# Nanobody variants against an HTH cro/C1-type protein

The target is an HTH cro/C1-type domain-containing protein from Bacillales.

Target sequence: MDKEIIKFIRKNYNLSQREFAKMINCSFSLVALIEIGKRNVSDNIEKKIKNAFGLEAQDIESITSIIKEIGRGMPPFS

Starting nanobody sequence: QVQLQESGGGLVQPGGSLRLSCAASGFTSIISIDNWVRQAPGEGREWVSSILGSGDITYYADSVKGRFTIARDNVKNTLYLLMDSLKSDDTAVYYCARIEILINESEPNMVSWGQGTQVTVSS

All structures and binding effects described here are computed rather than measured.

## 1. I31L

I31, in CDR1 of the nanobody, rests against target F8, Y13 and I63. With leucine in its place, predicted affinity is higher than for the starting design. L31 keeps F8 and Y13 and trades I63 for target N12. Both side chains are hydrophobic, so leucine's branching probably just fits this aromatic patch better. The variant becomes the working design.

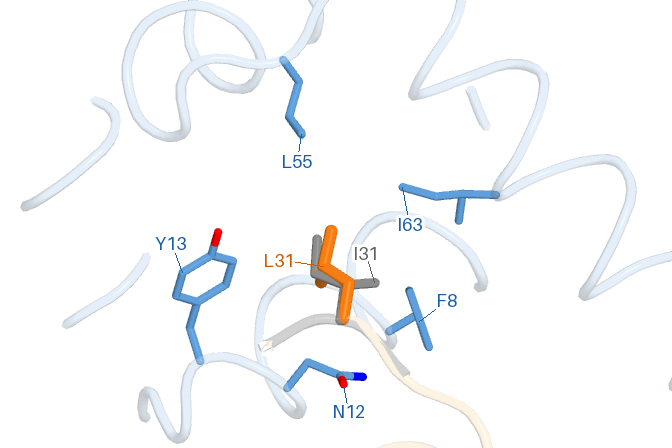
I31L is shown with the old side chain in gray, the new one in orange, and target F8, N12, Y13, L55 and I63 in blue. The close-ups each come from a single predicted structure, whose polar contacts are dashed; a bond that most other predictions lack is treated as absent in the text.

## 2. L31D

Aspartate replaces binder L31, which touches target F8, N12 and Y13. The result is a large predicted loss, and L31 stays. No reliable model of the complex emerges, plausibly because burying a carboxylate against aromatic rings strips it of water with little in return.

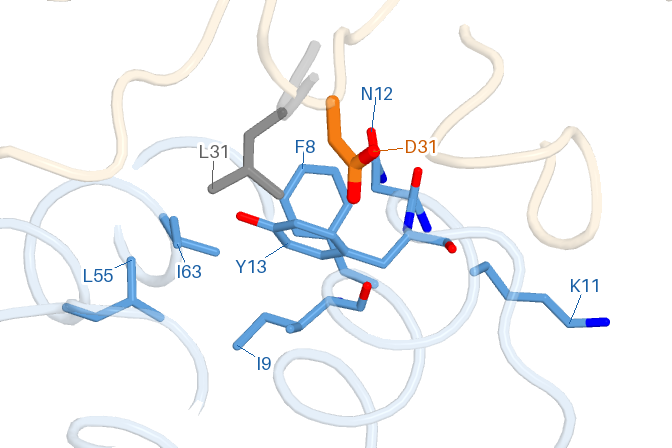
L31D is overlaid on the earlier design's complex, near target F8, N12, Y13 and I63.

## 3. I30N

CDR1 residue I30, which lies against target Y13, becomes asparagine. Predicted affinity is essentially unchanged, and the working design keeps I30. N30 still meets Y13, suggesting that this contact does not require a hydrophobic side chain.

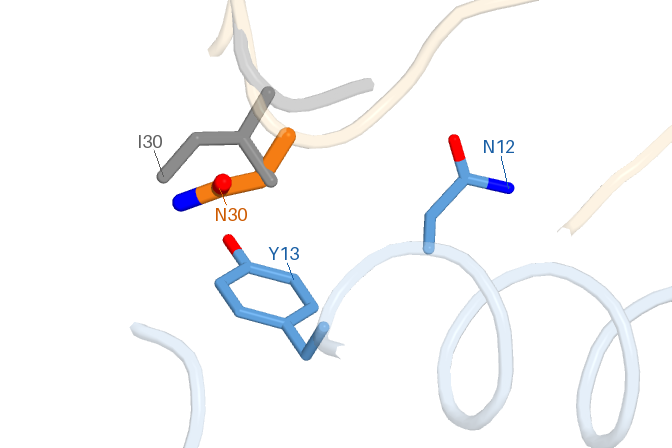
I30N is shown beside target N12 and Y13.

## 4. I33L+S50F+Y59T

These swaps surround target I70. I33 in CDR1 touches target F8, I66 and I70, while in CDR2, S50 meets I70 and Y59 covers I70 and G71. Predicted affinity is much lower, and none of the swaps is kept. The nanobody cannot be placed with confidence. Phenylalanine may crowd the target helix while threonine withdraws an aromatic surface from it, but the effects cannot be separated.

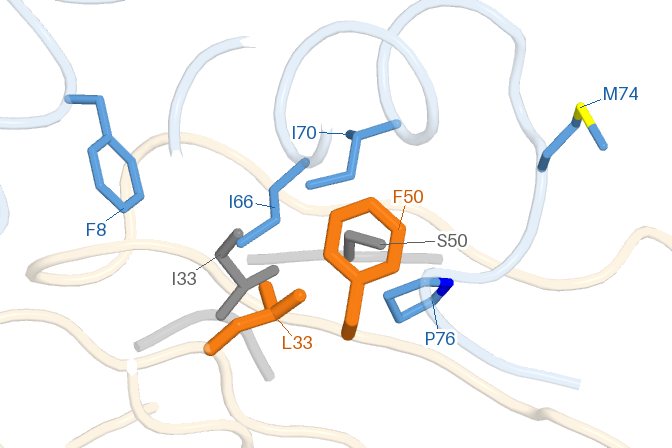
I33L+S50F is shown with target F8, I66, I70, M74 and P76.

## 5. D56M

D56 in CDR2 lies against target K11 and forms a salt bridge with it. Swapping it for methionine brings a large predicted loss, so D56 remains. The variant has no dependable bound structure. Neutral methionine cannot pair with the lysine's charge, which is a likely cause.

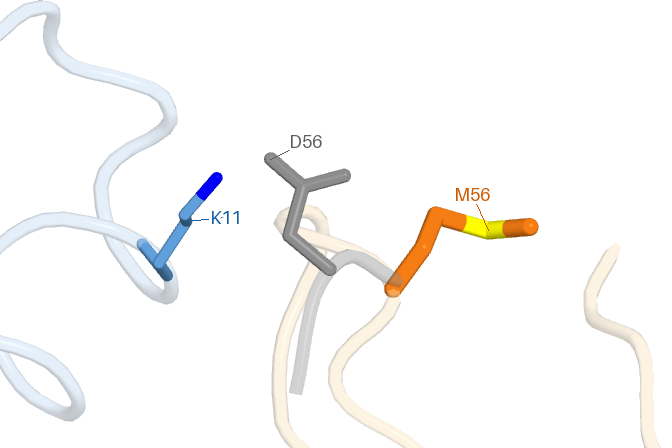
D56M is shown next to target K11.

## 6. S54K+N104R+N109I

S54 in CDR2 touches target K11, and N109 in CDR3 touches target I66. N104, also in CDR3, hydrogen-bonds to the backbone of target G54, contacts E56, and bonds to D59 through its own backbone. Together the swaps give a predicted gain, and all enter the working design.

K54 now meets target N12, R104 preserves the asparagine's contacts, and I109 reaches target P76 as well as I66. Binder I30 adds a backbone hydrogen bond to N12, while binder I33 and I99 lose I66 and binder S50 draws back from I70. Isoleucine plausibly suits the nonpolar I66 and P76 better than asparagine does, although no swap can be credited alone.

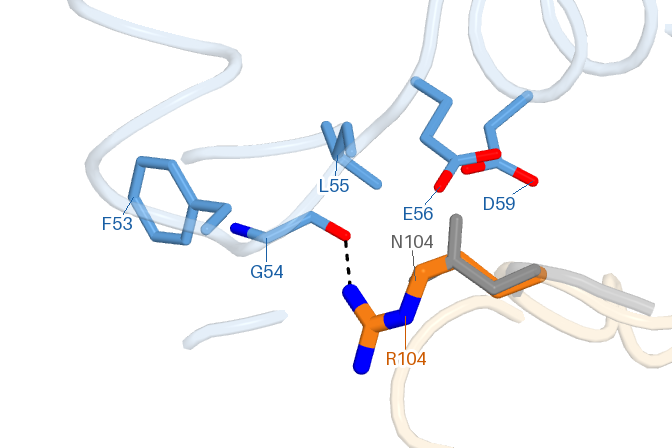
N104R is shown with target F53, G54, L55, E56 and D59.

## 7. A97L

Leucine replaces A97, which sits at the base of CDR3 against target F77. Predicted affinity is lower, and alanine is retained. L97 still touches F77 and binder I33 regains target I66, but binder N35 loses F77 and binder I109 loses target P76. The larger side chain appears to disturb the seating of this target loop.

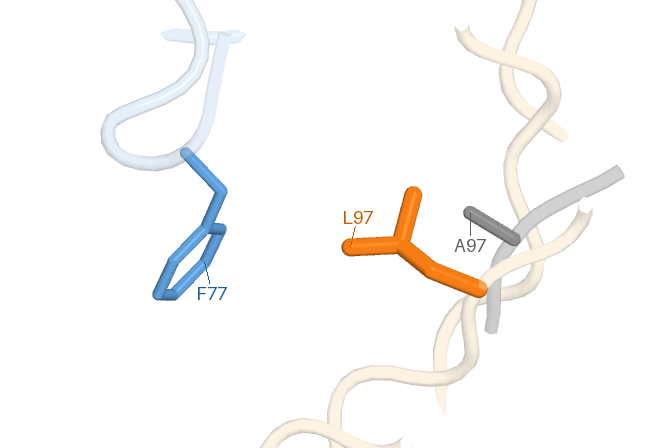
A97L is shown beside target F77.

## 8. L31D

Aspartate again replaces binder L31 at target F8, N12 and Y13, now in a design carrying S54K+N104R+N109I. The predicted loss is again large, and leucine stays. As before, the bound arrangement is uncertain. The swaps elsewhere apparently cannot offset a charge in this aromatic patch.

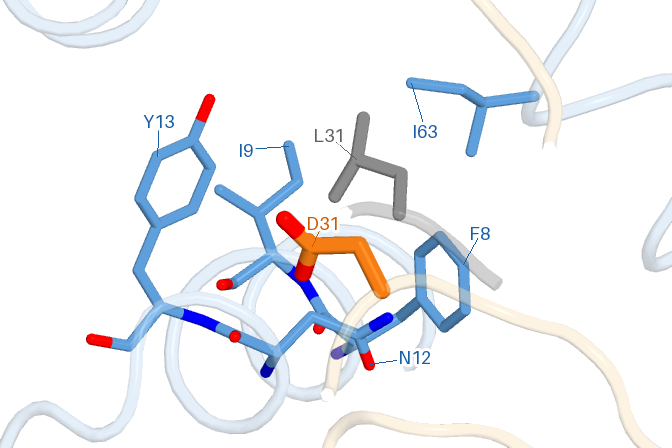
L31D is superimposed on the earlier design's complex, with target F8, I9, N12, Y13 and I63.

## 9. I57R+A97R+R104G

I57 in CDR2 has no consistent target contact. In CDR3, A97 touches target F77, and R104 engages target G54, E56 and D59. This variant has much lower predicted affinity and is set aside.

R57 forms a salt bridge with target E4, R97 exchanges F77 for a hydrogen bond to the target P76 backbone, and G104 keeps only its backbone bond to D59. Contacts around target I66 and I70 rearrange, binder I30 loses its bond to target N12, and binder N35 loses F77. That last change echoes A97L, so crowding at position 97 may contribute, as may glycine's flexibility.

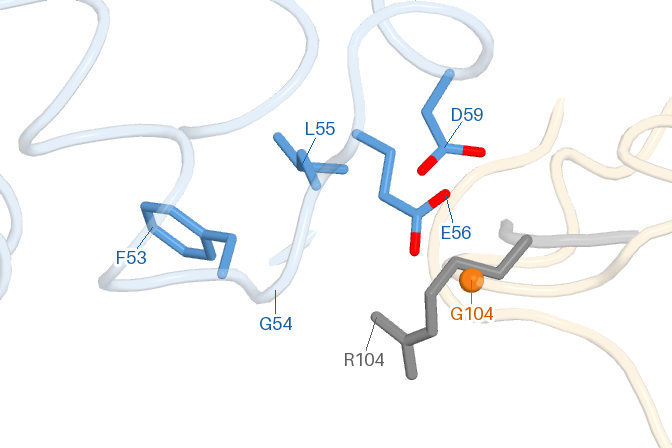
R104G is shown with target F53, G54, L55, E56 and D59.

## 10. S32W+S50V+I109M

S32 in CDR1 makes a backbone hydrogen bond to target N12, binder S50 only grazes target I70, and binder I109 contacts target I66 and P76. A large predicted loss follows, leaving the working design as it is. W32 keeps the bond and V50 settles against I70, but M109 lacks the P76 contact and binder I30 no longer rests against N12. Poorer packing at P76 may matter, though these modest changes do not explain the size of the loss.

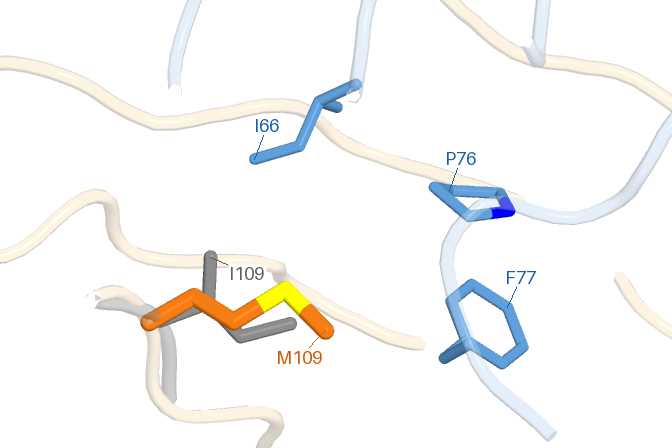
I109M is shown near target I66, P76 and F77.

## 11. I101A

I101 in CDR3 spans target F8, I63 and I66 in the working design. Trimming it to alanine makes predicted affinity much lower, so I101 is kept. The complex cannot be modelled reliably. A methyl group is probably too small to fill the hydrophobic space between these helical residues.

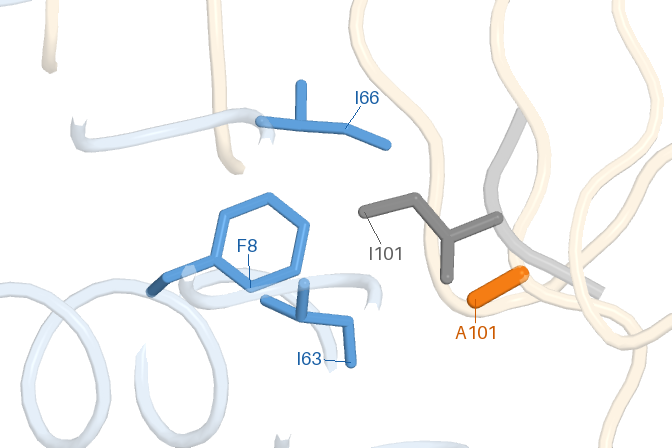
I101A is shown among target F8, I63 and I66.

## 12. S32Y

Tyrosine replaces binder S32, whose backbone hydrogen-bonds to target N12. Predicted affinity is higher, and the swap is carried forward. Y32 makes the same bond, and the contact changes appear in CDR2. There, K54 gains a backbone hydrogen bond to target N12, I57 meets target E4, and D56 leaves target K11 for a salt bridge with K7. The ring has no evident target contact of its own, so it may act indirectly by repositioning the neighboring loop.

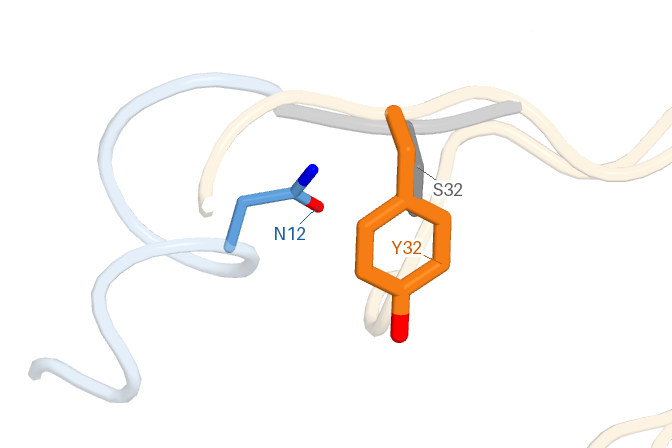
S32Y is shown beside target N12.

## 13. Y32F+L52Y+G53P

Binder Y32 bonds to target N12 through its backbone. In CDR2, L52 lies against target F8 and I67, and G53 only brushes F8 and N12. The combination produces a large predicted loss and is not adopted.

F32 keeps the bond, Y52 adds target K11, and P53 contacts N12. Binder D56 regains its salt bridge with K11, but binder K54 also comes close to that like charge. Binder I30 loses N12, and binder I33 loses F8. A bulkier, stiffer CDR2 may displace CDR1, though the responsible swap is unresolved.

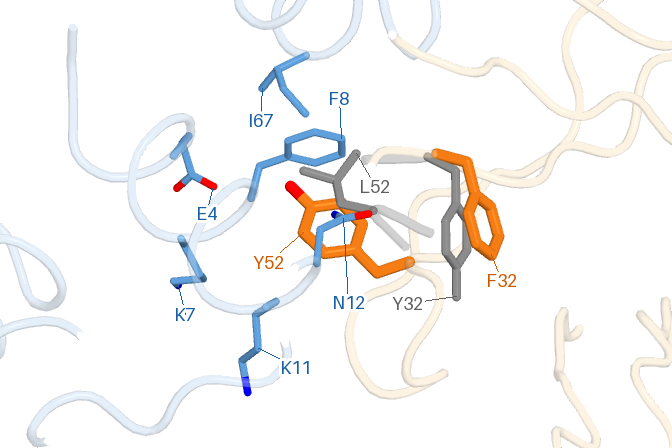
Y32F+L52Y is shown with target E4, K7, F8, K11, N12 and I67.

## 14. I101P

Proline takes the place of binder I101 against target F8, I63 and I66. Predicted affinity is lower, and isoleucine stays. P101 retains I63 and adds a backbone hydrogen bond to target S62, but gives up F8 and I66.

Further along CDR3, L102 picks up target L55 and D59, I103 moves from L55 to target Q58, and R104 loses target E56. Binder I57 also loses target E4. As with alanine, reduced hydrophobic reach is the likely cost, perhaps softened here by the new contacts.

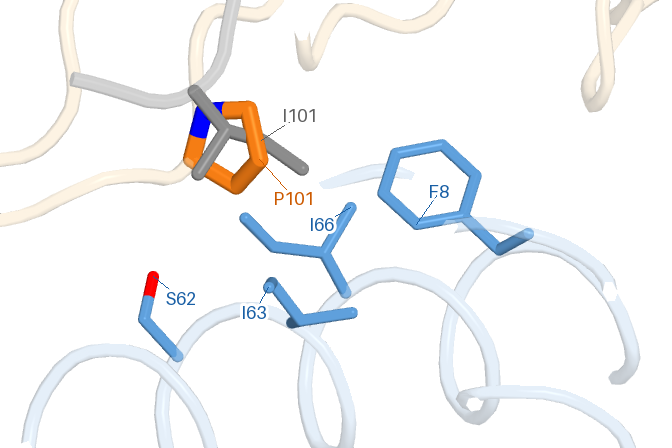
I101P is shown with target F8, S62, I63 and I66.

## 15. I33V

Binder I33, touching target F8 and I70, is shortened to valine. There is no appreciable change in predicted affinity, and the working design retains I33. V33 holds the same partners, and binder V111 gains contact with target F77. Isoleucine's extra carbon seems dispensable here.

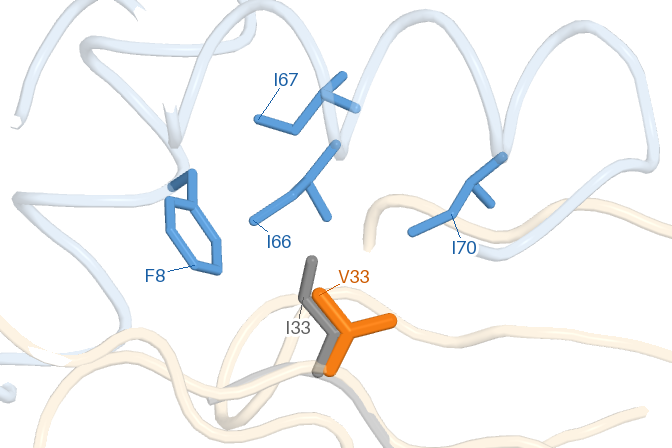
I33V is shown near target F8, I66, I67 and I70.

## 16. I30P+I103P+I109V

Binder I30 touches target N12 and Y13 and makes a backbone hydrogen bond to N12. In CDR3, I103 contacts target L55 and D59, and I109 contacts target I66 and P76. Predicted affinity is far lower with these swaps, and all are dropped.

P30 keeps only Y13, P103 only L55, and V109 only I66. Binder K54 loses its bond to N12 and binder I57 leaves target E4, although binder I33 regains I66 and binder D56 pairs with target K11. Proline restricts the backbone and lacks an amide hydrogen, while valine has less reach than isoleucine, so any of the swaps could contribute.

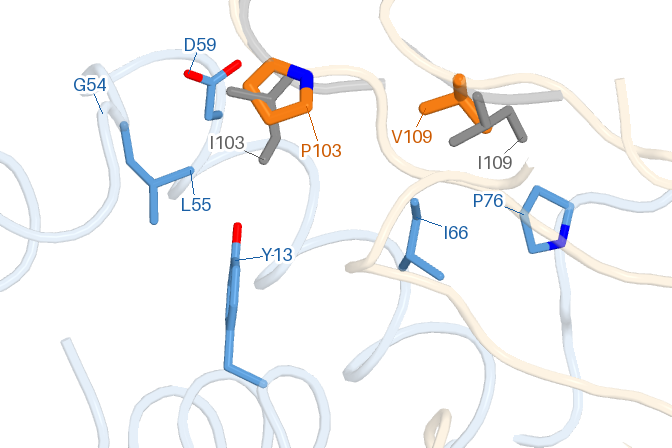
I103P+I109V is shown with target Y13, G54, L55, D59, I66 and P76.

## 17. V111L

V111 in CDR3, which only skims target P76 and F77, becomes leucine. Predicted affinity stays about level, so valine remains. L111 makes fuller contact with F77, perhaps adding little because other binder residues already surround that ring.

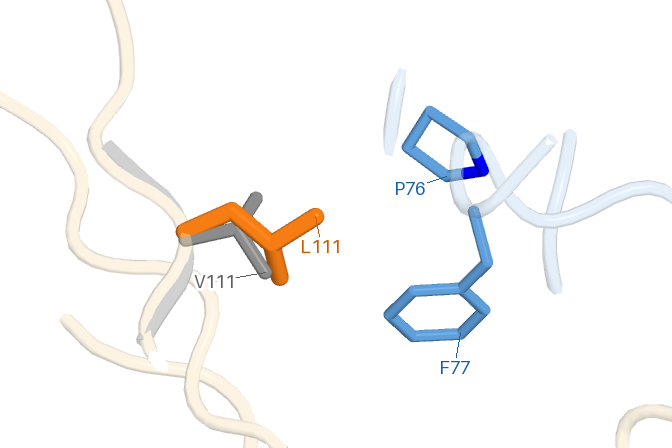
V111L is shown beside target P76 and F77.

## The best design and what the predictions favor

The best design is variant 12, which carries I31L+S32Y+S54K+N104R+N109I. Its predicted affinity is much higher than that of the starting design, and its interface is modelled with confidence.

Final nanobody sequence: QVQLQESGGGLVQPGGSLRLSCAASGFTSILYIDNWVRQAPGEGREWVSSILGKGDITYYADSVKGRFTIARDNVKNTLYLLMDSLKSDDTAVYYCARIEILIRESEPIMVSWGQGTQVTVSS

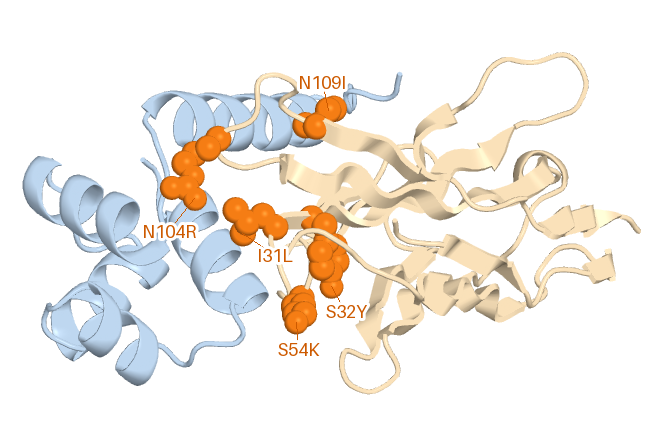
The whole final complex is shown with the target in pale blue, the binder in pale orange, and side chains that differ from the start as orange spheres.

The predictions favor aliphatic side chains against the target's helices. Leucine is preferred at binder position 31, beside target F8 and Y13, and isoleucine at 101, across target F8, I63 and I66. Binder L52, Y59 and either isoleucine or valine at 33 extend this surface over target I67 and I70. The target loop containing P75, P76 and F77 is cradled by binder N35, I99 and I109 and by framework V37, W47 and W113, with a small residue favored at binder position 97.

Among polar contacts, the predictions favor aspartate at binder position 56, within reach of target K7 or K11. Tyrosine is preferred to serine at 32, where the backbone joins those of binder I30 and K54 in bonding to target N12. Binder I103 and R104 cover the target from G54 to D59, although K54, R104 and I109 are supported only as a set. Asparagine at 30 and leucine at 111 are tolerated without predicted benefit.

The predictions argue against a negative charge at binder position 31, removing the carboxylate at 56, adding bulk at 97, and shortening the side chain at 101. Extra bulk at 50 or 52 and prolines at 30, 53 or 103 also merit caution, though they appear only in combined swaps.